# Side-chain swaps in a nanobody against a Streptomyces helix-hairpin-helix protein

The target is a helix-hairpin-helix domain-containing protein from Streptomyces, and the sequence used here may be a single domain of it. The site is mostly helical, with adjoining loops, and mixes nonpolar side chains with charged ones. The binder is a nanobody (VHH).

Target sequence: MPTPTAEELLASVSGLSPNQAQQIADHIDQCRDLLTAGTGMDTVQQHLKDQGVPIIRAILITTRLIGDHPSKLRAAREIVECSPARTPDTAPSRPKHPAP

Starting nanobody: QVQLVESGGGMVQPGGSLRLSCAASGFTFSGYFMSWVRRAPGKGPEWVSTIAPDYGLTDYADSVKGRFTISRDNAKNTLYLQMNSLKPEDTALYYCAKESRTVPEGPDYWGQGTQVTVSS

This is the structural model for those sequences.
């Protein structure tokens, strides 16, 4: 039987197979464990990037981590897209890249 | 050449329903967050709803939750807003807005809007 997190995803998120929902649920549970351990959201976003989680999926996962906000999707998007893990300009020892 | 063309507005009695459409062109529609924003007479813009490019992830202003449903059809490059249980305070010019890829900048393009008027 799917976990409660996977059941919620299947009910609320379109385009997921049961296997995909369980994979995302597992990532959500891992991220919740990291937050409970006090590692902070920057560590969570680095974990998701290291696991190869694409940005849109990381946004989905983050909506399940940040609780009830007036603009939860926009908040999650800001967290993910502006995280040090996903913004090269925040790399501390490197100059900015030239434009492509 | 980004183009956003809203349609589906009109006059309706309180409690009625309307479905707005937004035809998008000039960008890869399926890759962008899209929003509905409205402007009531004499007021500034009010965010209504946002939808992610994937997963059906949506968010709504408290004033419209449970009554409005945002959706998209990426194959048709079209954004929708189903508006049910309409109230006089929903009277506004409704704009389809393309979000930028950079969240702090917010919407970067919007259309001319479609008028929704809810009156007895």
């Amino acid at each position: 039987m799917p976990t409660p997190t996977a059941e919620e995803l299947l009910a609320s998120v379109s385009g997921l197979s049961p296997n995909q929902a369980q994979q995302i649920a597992d990532h959500i549970d891992q991220c919740r464990d990291l937050l409970t351990a006090g590692t902070g959201m920057d560590t969570v976003q680095q974990h998701l990037k290291d696991q190869g989680v694409p940005i849109i999926r990381a946004i989905l996962i983050t909506t399940r981590l940040i609780g009830d906000h007036p603009s939860k999707l926009r908040a999650a998007r800001e967290i993910v897209e502006c995280s040090p893990a996903r913004t090269p300009d925040t790399a501390p020892s490197r100059p900015k890249h030239p434009a492509p | 050449q980004v183009q956003l063309v809203e349609s589906g507005g009109g006059m309706v009695q309180p409690g009625g329903s309307l479905r707005l459409s937004c035809a998008a062109s000039g960008f890869t529609f399926s890759g962008y967050f899209m929003s509905w924003v409205r402007r009531a007479p004499g007021k500034g813009p009010e965010w209504v709803s946002t939808i992610a490019p994937d997963y059906g992830l949506t968010d709504y202003a408290d004033s419209v939750k449970g009554r409005f449903t945002i959706s998209r059809d990426n194959a048709k490059n079209t954004l929708y807003l189903q508006m049910n249980s309409l109230k006089p305070e929903d009277t506004a010019l409704y704009y389809c807005a393309k979000e930028s890829r950079t969240v702090p900048e917010g919407p970067d393009y919007w259309g001319q809007g479609t008028q929704v008027t809810v009156s007895s």

Every structure and outcome here is a computational prediction, and none comes from an assay. Residues are numbered sequentially along each chain, without an antibody numbering scheme.

In the starting model, the nanobody's CDR1 and CDR2 loops face target residues I56, I59, L60 and L73 and the loop around S14, while CDR3 lies by the target's R77 and C82. Each round makes one swap in the baseline, the best design so far, and is judged against it.

## Round 1: T102->N

This CDR3 swap is predicted to be harmless, with no real gain. Threonine only grazes the target's R77 and E81, and asparagine only grazes E81, so little seems to depend on either polar side chain. Elsewhere, binder R39 gains a hydrogen bond to the backbone of target P100. The baseline keeps T102.

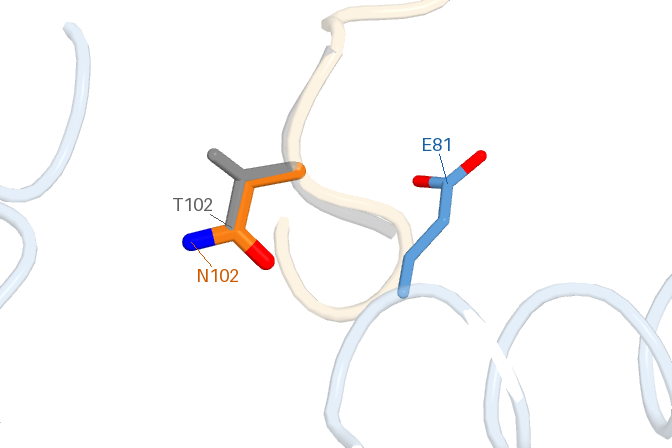
T102->N near target E81, with the old binder laid onto the new pose, the old side chain in gray, the new one in orange and the target residue in blue. Here and below, any dashes link polar atoms that lie close in one sampled model; the description keeps to bonds found in a majority of the models.

## Round 2: E99->R

Arginine at this CDR3 position is expected to hurt badly. The original glutamate makes only slight contact with target R77, yet the variant cannot be placed on the target with confidence. Turning a negative charge positive beside an arginine may cause repulsion, or it may disturb the loop's shape. E99 stays.

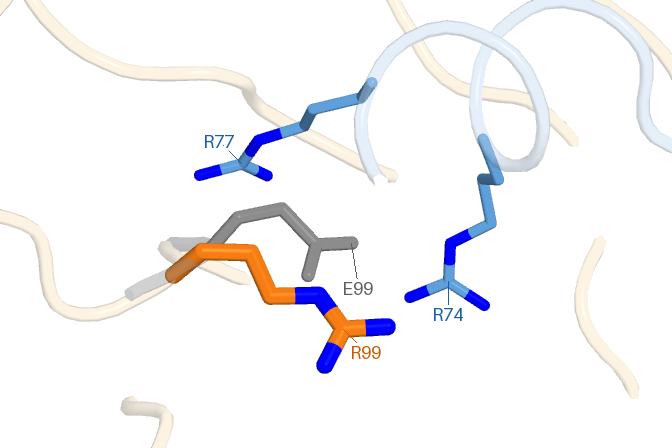
E99->R with target R74 and R77, the variant laid onto the earlier design's pose.

## Round 3: R101->K

The predicted effect is neutral. In CDR3, R101 forms a backbone hydrogen bond to target R77, whereas lysine merely brushes target E81. Binder R39 and Y95 also pick up contacts with target P100. These may offset the lost bond, or the bond may matter little. The swap is not carried forward.

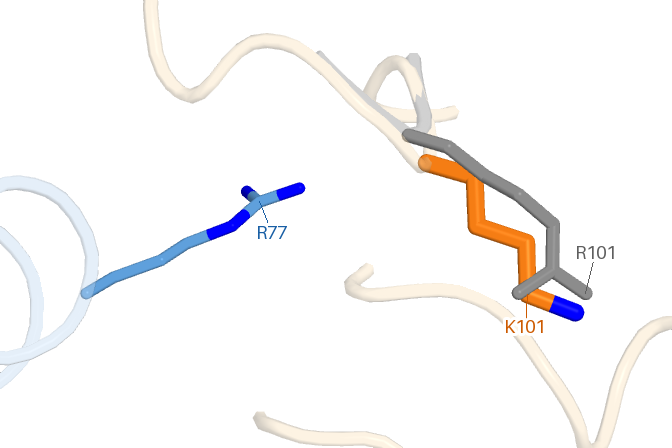
R101->K beside target R77, the old binder laid onto the new pose.

## Round 4: F33->K

This swap is predicted to impair binding severely. F33, in CDR1, rests against the target's I56, I59, L73 and R77, and with lysine there is no reliable model of the complex. An aromatic ring suits that largely nonpolar patch, while a flexible chain with a charged tip probably covers it poorly. The baseline is unchanged.

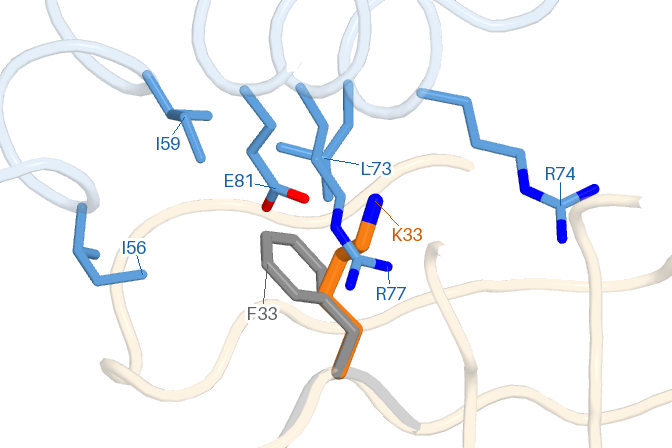
F33->K among target I56, I59, L73 and R77, the variant laid onto the earlier design's pose.

## Round 5: D59->T

The threonine variant is far inferior by the score. D59, in CDR2, sits against target S71 and L73 and hydrogen-bonds to the backbone of K72 and L73. After the swap, the binder's placement becomes uncertain. A carboxylate is a good partner for exposed backbone NH groups, and neutral, branched threonine likely cannot reproduce the arrangement. D59 remains.

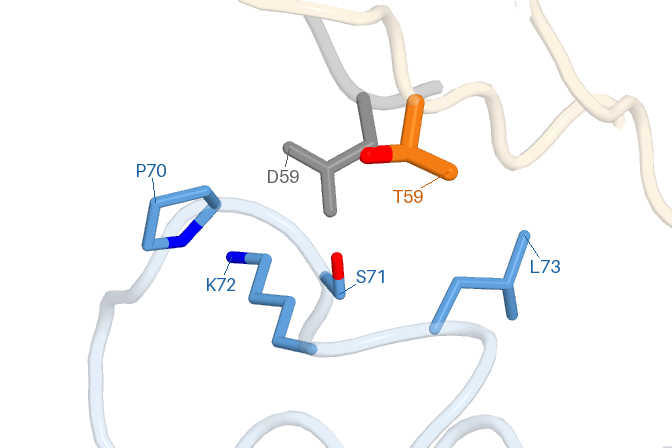
D59->T beside target P70, S71, K72 and L73.

## Round 6: P104->K

Lysine here is predicted to improve binding. Both the old and the new CDR3 residue lie against target C82, so the contacts do not explain the gain. Proline restricts the backbone, and removing it may let the loop settle more comfortably. K104 joins the baseline.

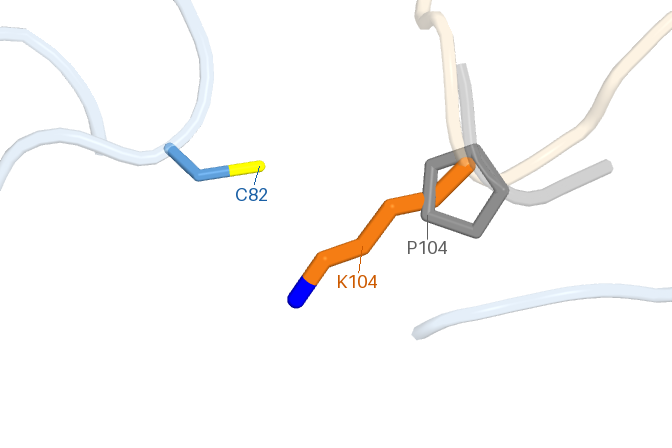
P104->K next to target C82, the old binder laid onto the new pose.

## Round 7: Y55->N

The predicted effect is strongly negative. Y55, in CDR2, nestles among the target's V13, L16, I56, R57 and L60, with backbone hydrogen bonding to S14 and a hydrogen bond to R57. Asparagine keeps only a faint touch on S14, and neighboring binder residue G56 loses its own bond to S14.

The large ring probably both fills this nonpolar surface and holds the turn where its backbone can pair with the target. New packing between binder T50 and target L73 does not make up for the loss, and Y55 stays.

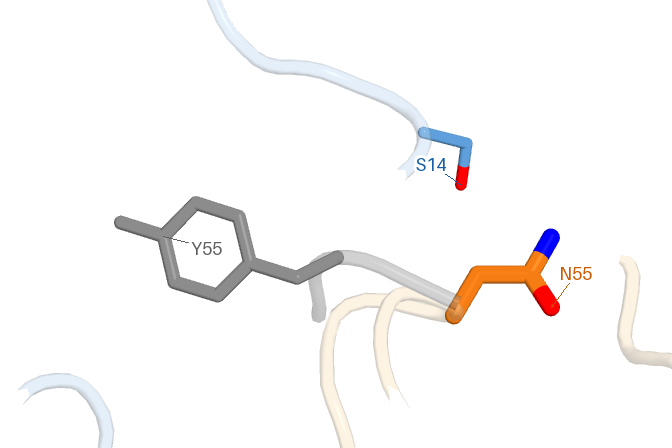
Y55->N near target S14, the old binder laid onto the new pose.

## Round 8: S100->G

Removing this CDR3 side chain is expected to help. Serine and glycine both make a backbone hydrogen bond to target R77, so no new contact accounts for the result. Glycine can adopt backbone angles that other residues find costly, which might relieve strain. The baseline now carries G100 and K104.

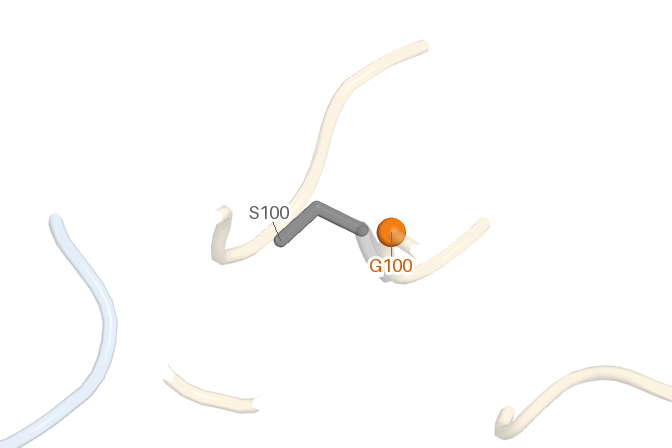
S100->G, with no target residue close enough to be drawn.

## Round 9: Y55->H

Histidine is predicted to impair binding. It hardly reaches target S14 and gives up tyrosine's packing against V13, L16, I56, R57 and L60. Binder G56 again loses its bond to S14, although binder E105 gains a backbone hydrogen bond to target K96. Being aromatic is apparently not enough when the ring is smaller and more polar. The swap is dropped.

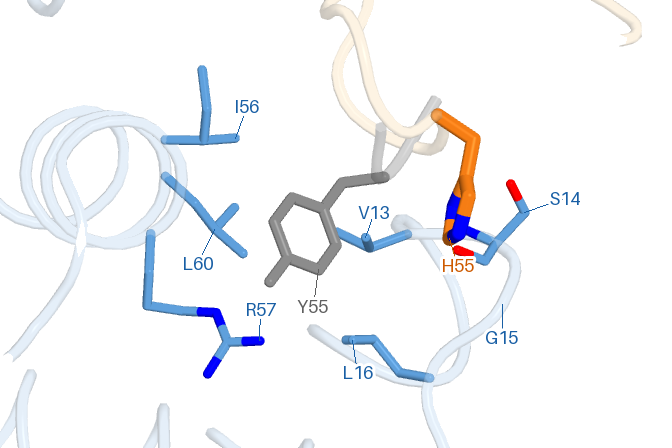
Y55->H with target V13, S14, L16, I56, R57 and L60.

## Round 10: F33->D

By the score, aspartate is far inferior to phenylalanine. It forms a salt bridge with target R77, and binder A52 now meets target L73, but the ring's packing against I56, I59 and L73 is gone. Since both charge signs fare badly here, lost nonpolar coverage is the likelier cause. The baseline retains F33.

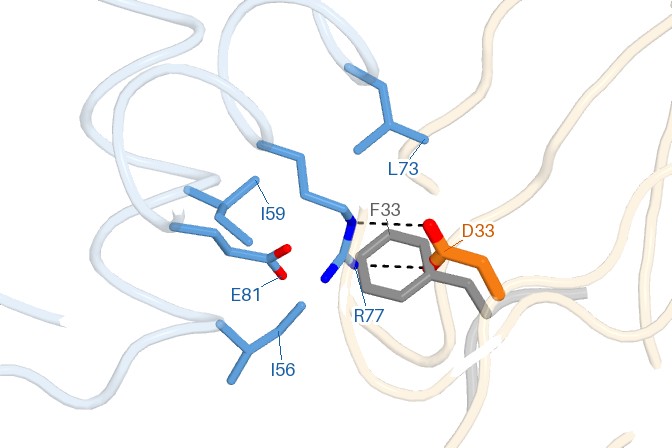
F33->D among target I56, I59, L73, R77 and E81.

## Round 11: Y55->S

Serine is expected to hurt. Tyrosine's broad contact shrinks to a light touch on target S14, and binder G56 loses its bond there. The changes also spread: binder F33 comes away from target I59, which binder L57 now contacts, and binder D59 stops packing against target S71. Removing the ring seems to shift how the neighboring residues sit. Y55 is kept.

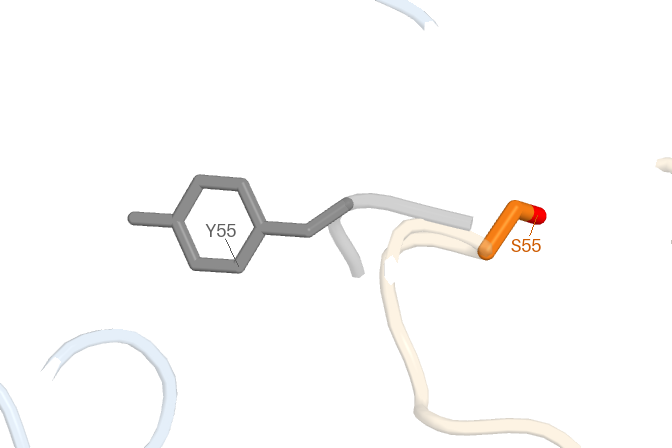
Y55->S, the old binder laid onto the new pose, with no target residue near enough to draw.

## Round 12: Y55->R

This swap is predicted to be very harmful. Despite its length, arginine takes over none of tyrosine's packing and only skims target S14, and the bond from binder G56 to S14 disappears once more. Size alone does not appear to satisfy a surface that suits a broad, mostly nonpolar ring. The baseline stands.

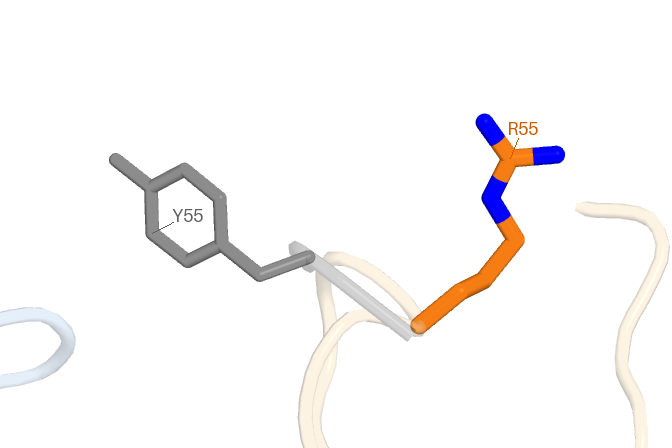
Y55->R, the old binder laid onto the new pose, with no target residue in drawing range.

## Round 13: K104->R

The predicted effect is negligible. In the current baseline's model, K104 has no consistent target contact, while arginine lies against the target's C82 and P92. The added contact brings no advantage, a reminder that touching more of the target need not improve a design. K104 stays.

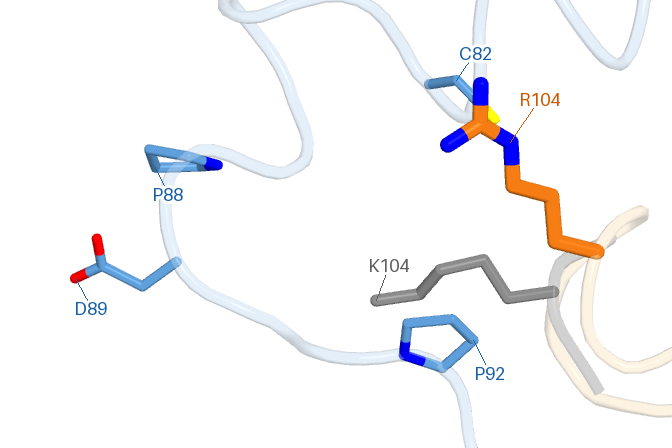
K104->R with target C82, P88, D89 and P92.

## Round 14: A52->I

Isoleucine at this CDR2 position is predicted to be helpful. Alanine scarcely reaches target L73, whereas isoleucine presses against I56, I59 and L73, the same nonpolar residues that binder F33 covers. The larger, branched side chain probably fills spare room and shields more of the patch from water. I52 enters the baseline alongside G100 and K104.

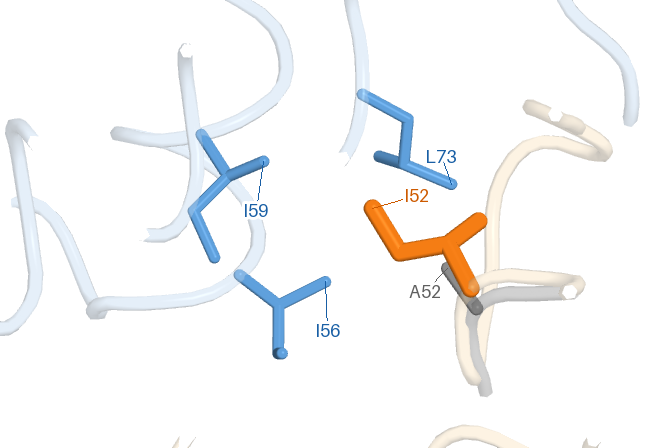
A52->I against target I56, I59 and L73.

## Round 15: P107->W

Tryptophan here is expected to hurt a great deal. Neither residue holds a lasting contact with the target from this CDR3 position, so the effect looks indirect. Binder F33 loses its packing against target L73, and binder D59 and K65 lose hydrogen bonds to the backbone of target R74 and P70, respectively.

A new salt bridge from binder E99 to target R77 does not compensate. Exchanging a rigid proline for a bulky ring may reshape CDR3 and unsettle the wider interface. P107 remains.

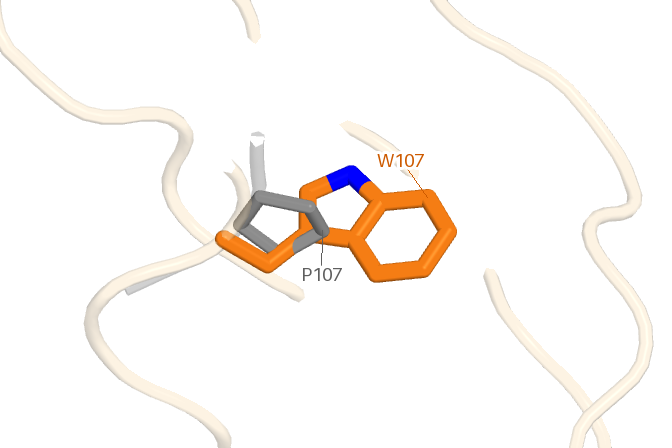
P107->W, the old binder laid onto the new pose, with no target residue close enough to show.

## Round 16: K104->H

Histidine is about level with lysine by the score. In this baseline K104 rests against target C82, and histidine does the same. Binder K65, Y95 and W110 lose contacts with target P70, P100 and A99, respectively, at no evident cost. Position 104 seems tolerant, which fits the idea that its earlier gain came from removing proline. The baseline keeps lysine.

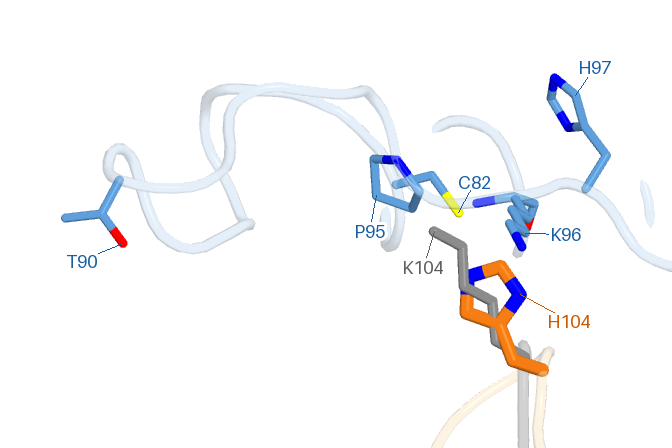
K104->H with target C82, T90, P95, K96 and H97.

## Round 17: F33->R

The predicted effect is negative, and large. Phenylalanine's contacts with target I56, I59, L73 and R77 give way to a complex that cannot be modelled confidently. As with lysine and aspartate, a charged group is probably a poor substitute for the ring on this nonpolar patch. The swap is set aside.

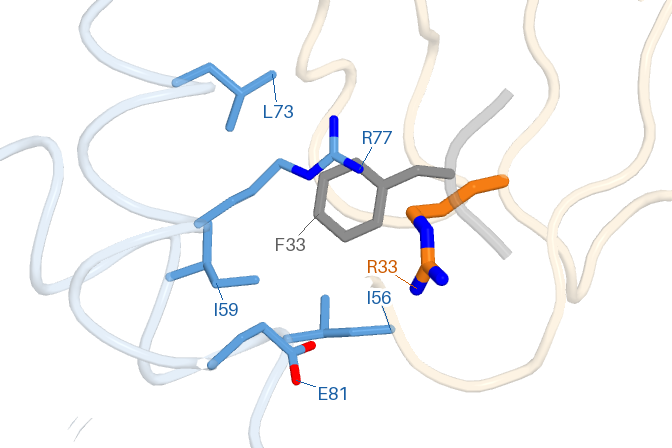
F33->R among target I56, I59, L73, R77 and E81.

## Round 18: T58->A

The alanine variant is superior by the score. Either residue at this CDR2 position only brushes target L73. Elsewhere, binder K65 loses its hydrogen bond to the backbone of target P70, and binder W110 loses its packing against target P100, so the contacts offer no explanation. A smaller residue might let the binder's flanking L57 and D59 sit better. A58 is carried forward.

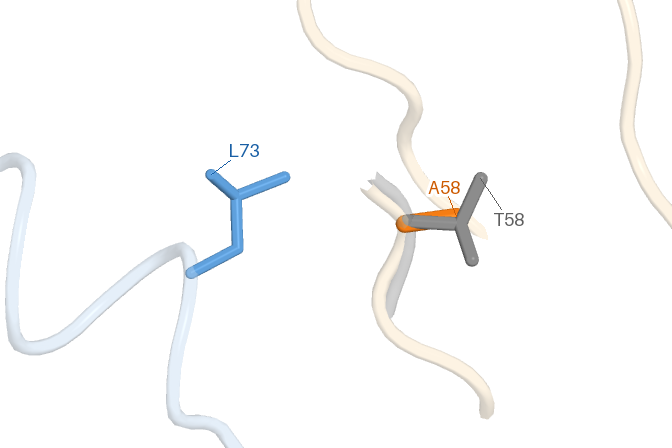
T58->A near target L73.

## Round 19: V103->D

Aspartate is predicted to impair binding greatly. In the baseline, V103 of CDR3 tucks against the target's R74, R77, E78 and E81 and makes a backbone hydrogen bond to E81. The variant yields no dependable binding geometry. Although these target residues are charged, valine probably rests on their nonpolar stems, where a carboxylate would be costly to bury and could be repelled by the glutamates. V103 stays.

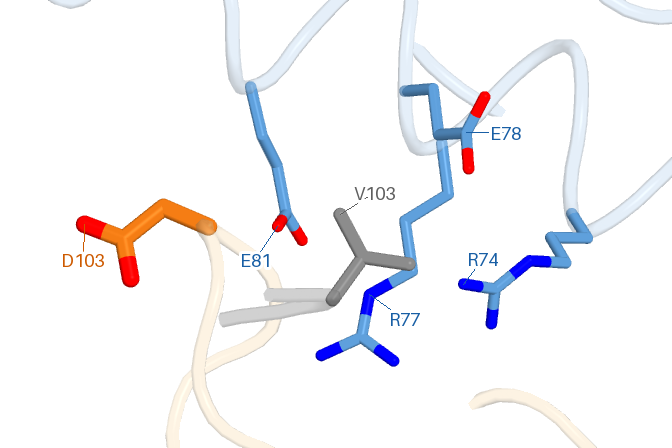
V103->D with target R74, R77, E78 and E81, the variant laid onto the earlier design's pose.

## The resulting design: A52->I + T58->A + S100->G + P104->K

The best design is the baseline set in round 18, which combines these swaps and is predicted to bind far better than the starting nanobody. Its interface is modelled with confidence.

Final nanobody: QVQLVESGGGMVQPGGSLRLSCAASGFTFSGYFMSWVRRAPGKGPEWVSTIIPDYGLADYADSVKGRFTISRDNAKNTLYLQMNSLKPEDTALYYCAKEGRTVKEGPDYWGQGTQVTVSS

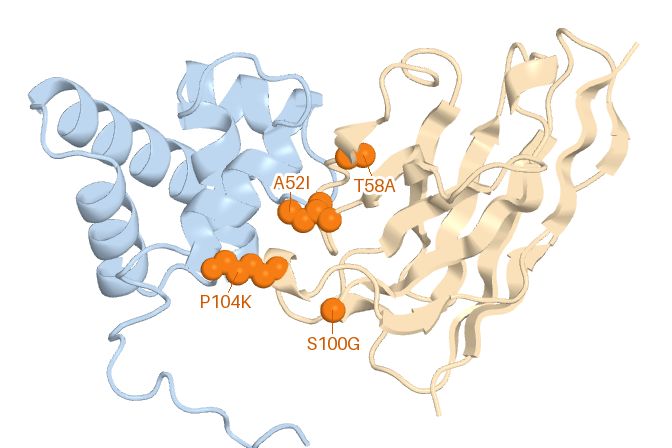
The whole final complex, with the target in pale blue, the binder in pale orange and the side chains that differ from the start as orange spheres.

## What this target wants from a binder

The predictions favor nonpolar coverage of the target's I56, I59, L60 and L73. The binder supplies it with large aromatic rings at F33 and Y55 and a branched aliphatic side chain at I52, supported by P53 and L57. Hydrogen bonds frame that patch, from the backbone of binder Y55 to target S14 and from binder D59 to the backbone of target K72, L73 and R74. In CDR3, the compact, nonpolar V103 suits the helix around target R77 and E81.

The models also prefer small residues at binder positions 58 and 100, and lysine over proline at 104, where arginine and histidine do about as well as lysine. They argue against a charge at 33, smaller polar residues or arginine at 55, threonine at 59, arginine at 99, aspartate at 103 and tryptophan at 107.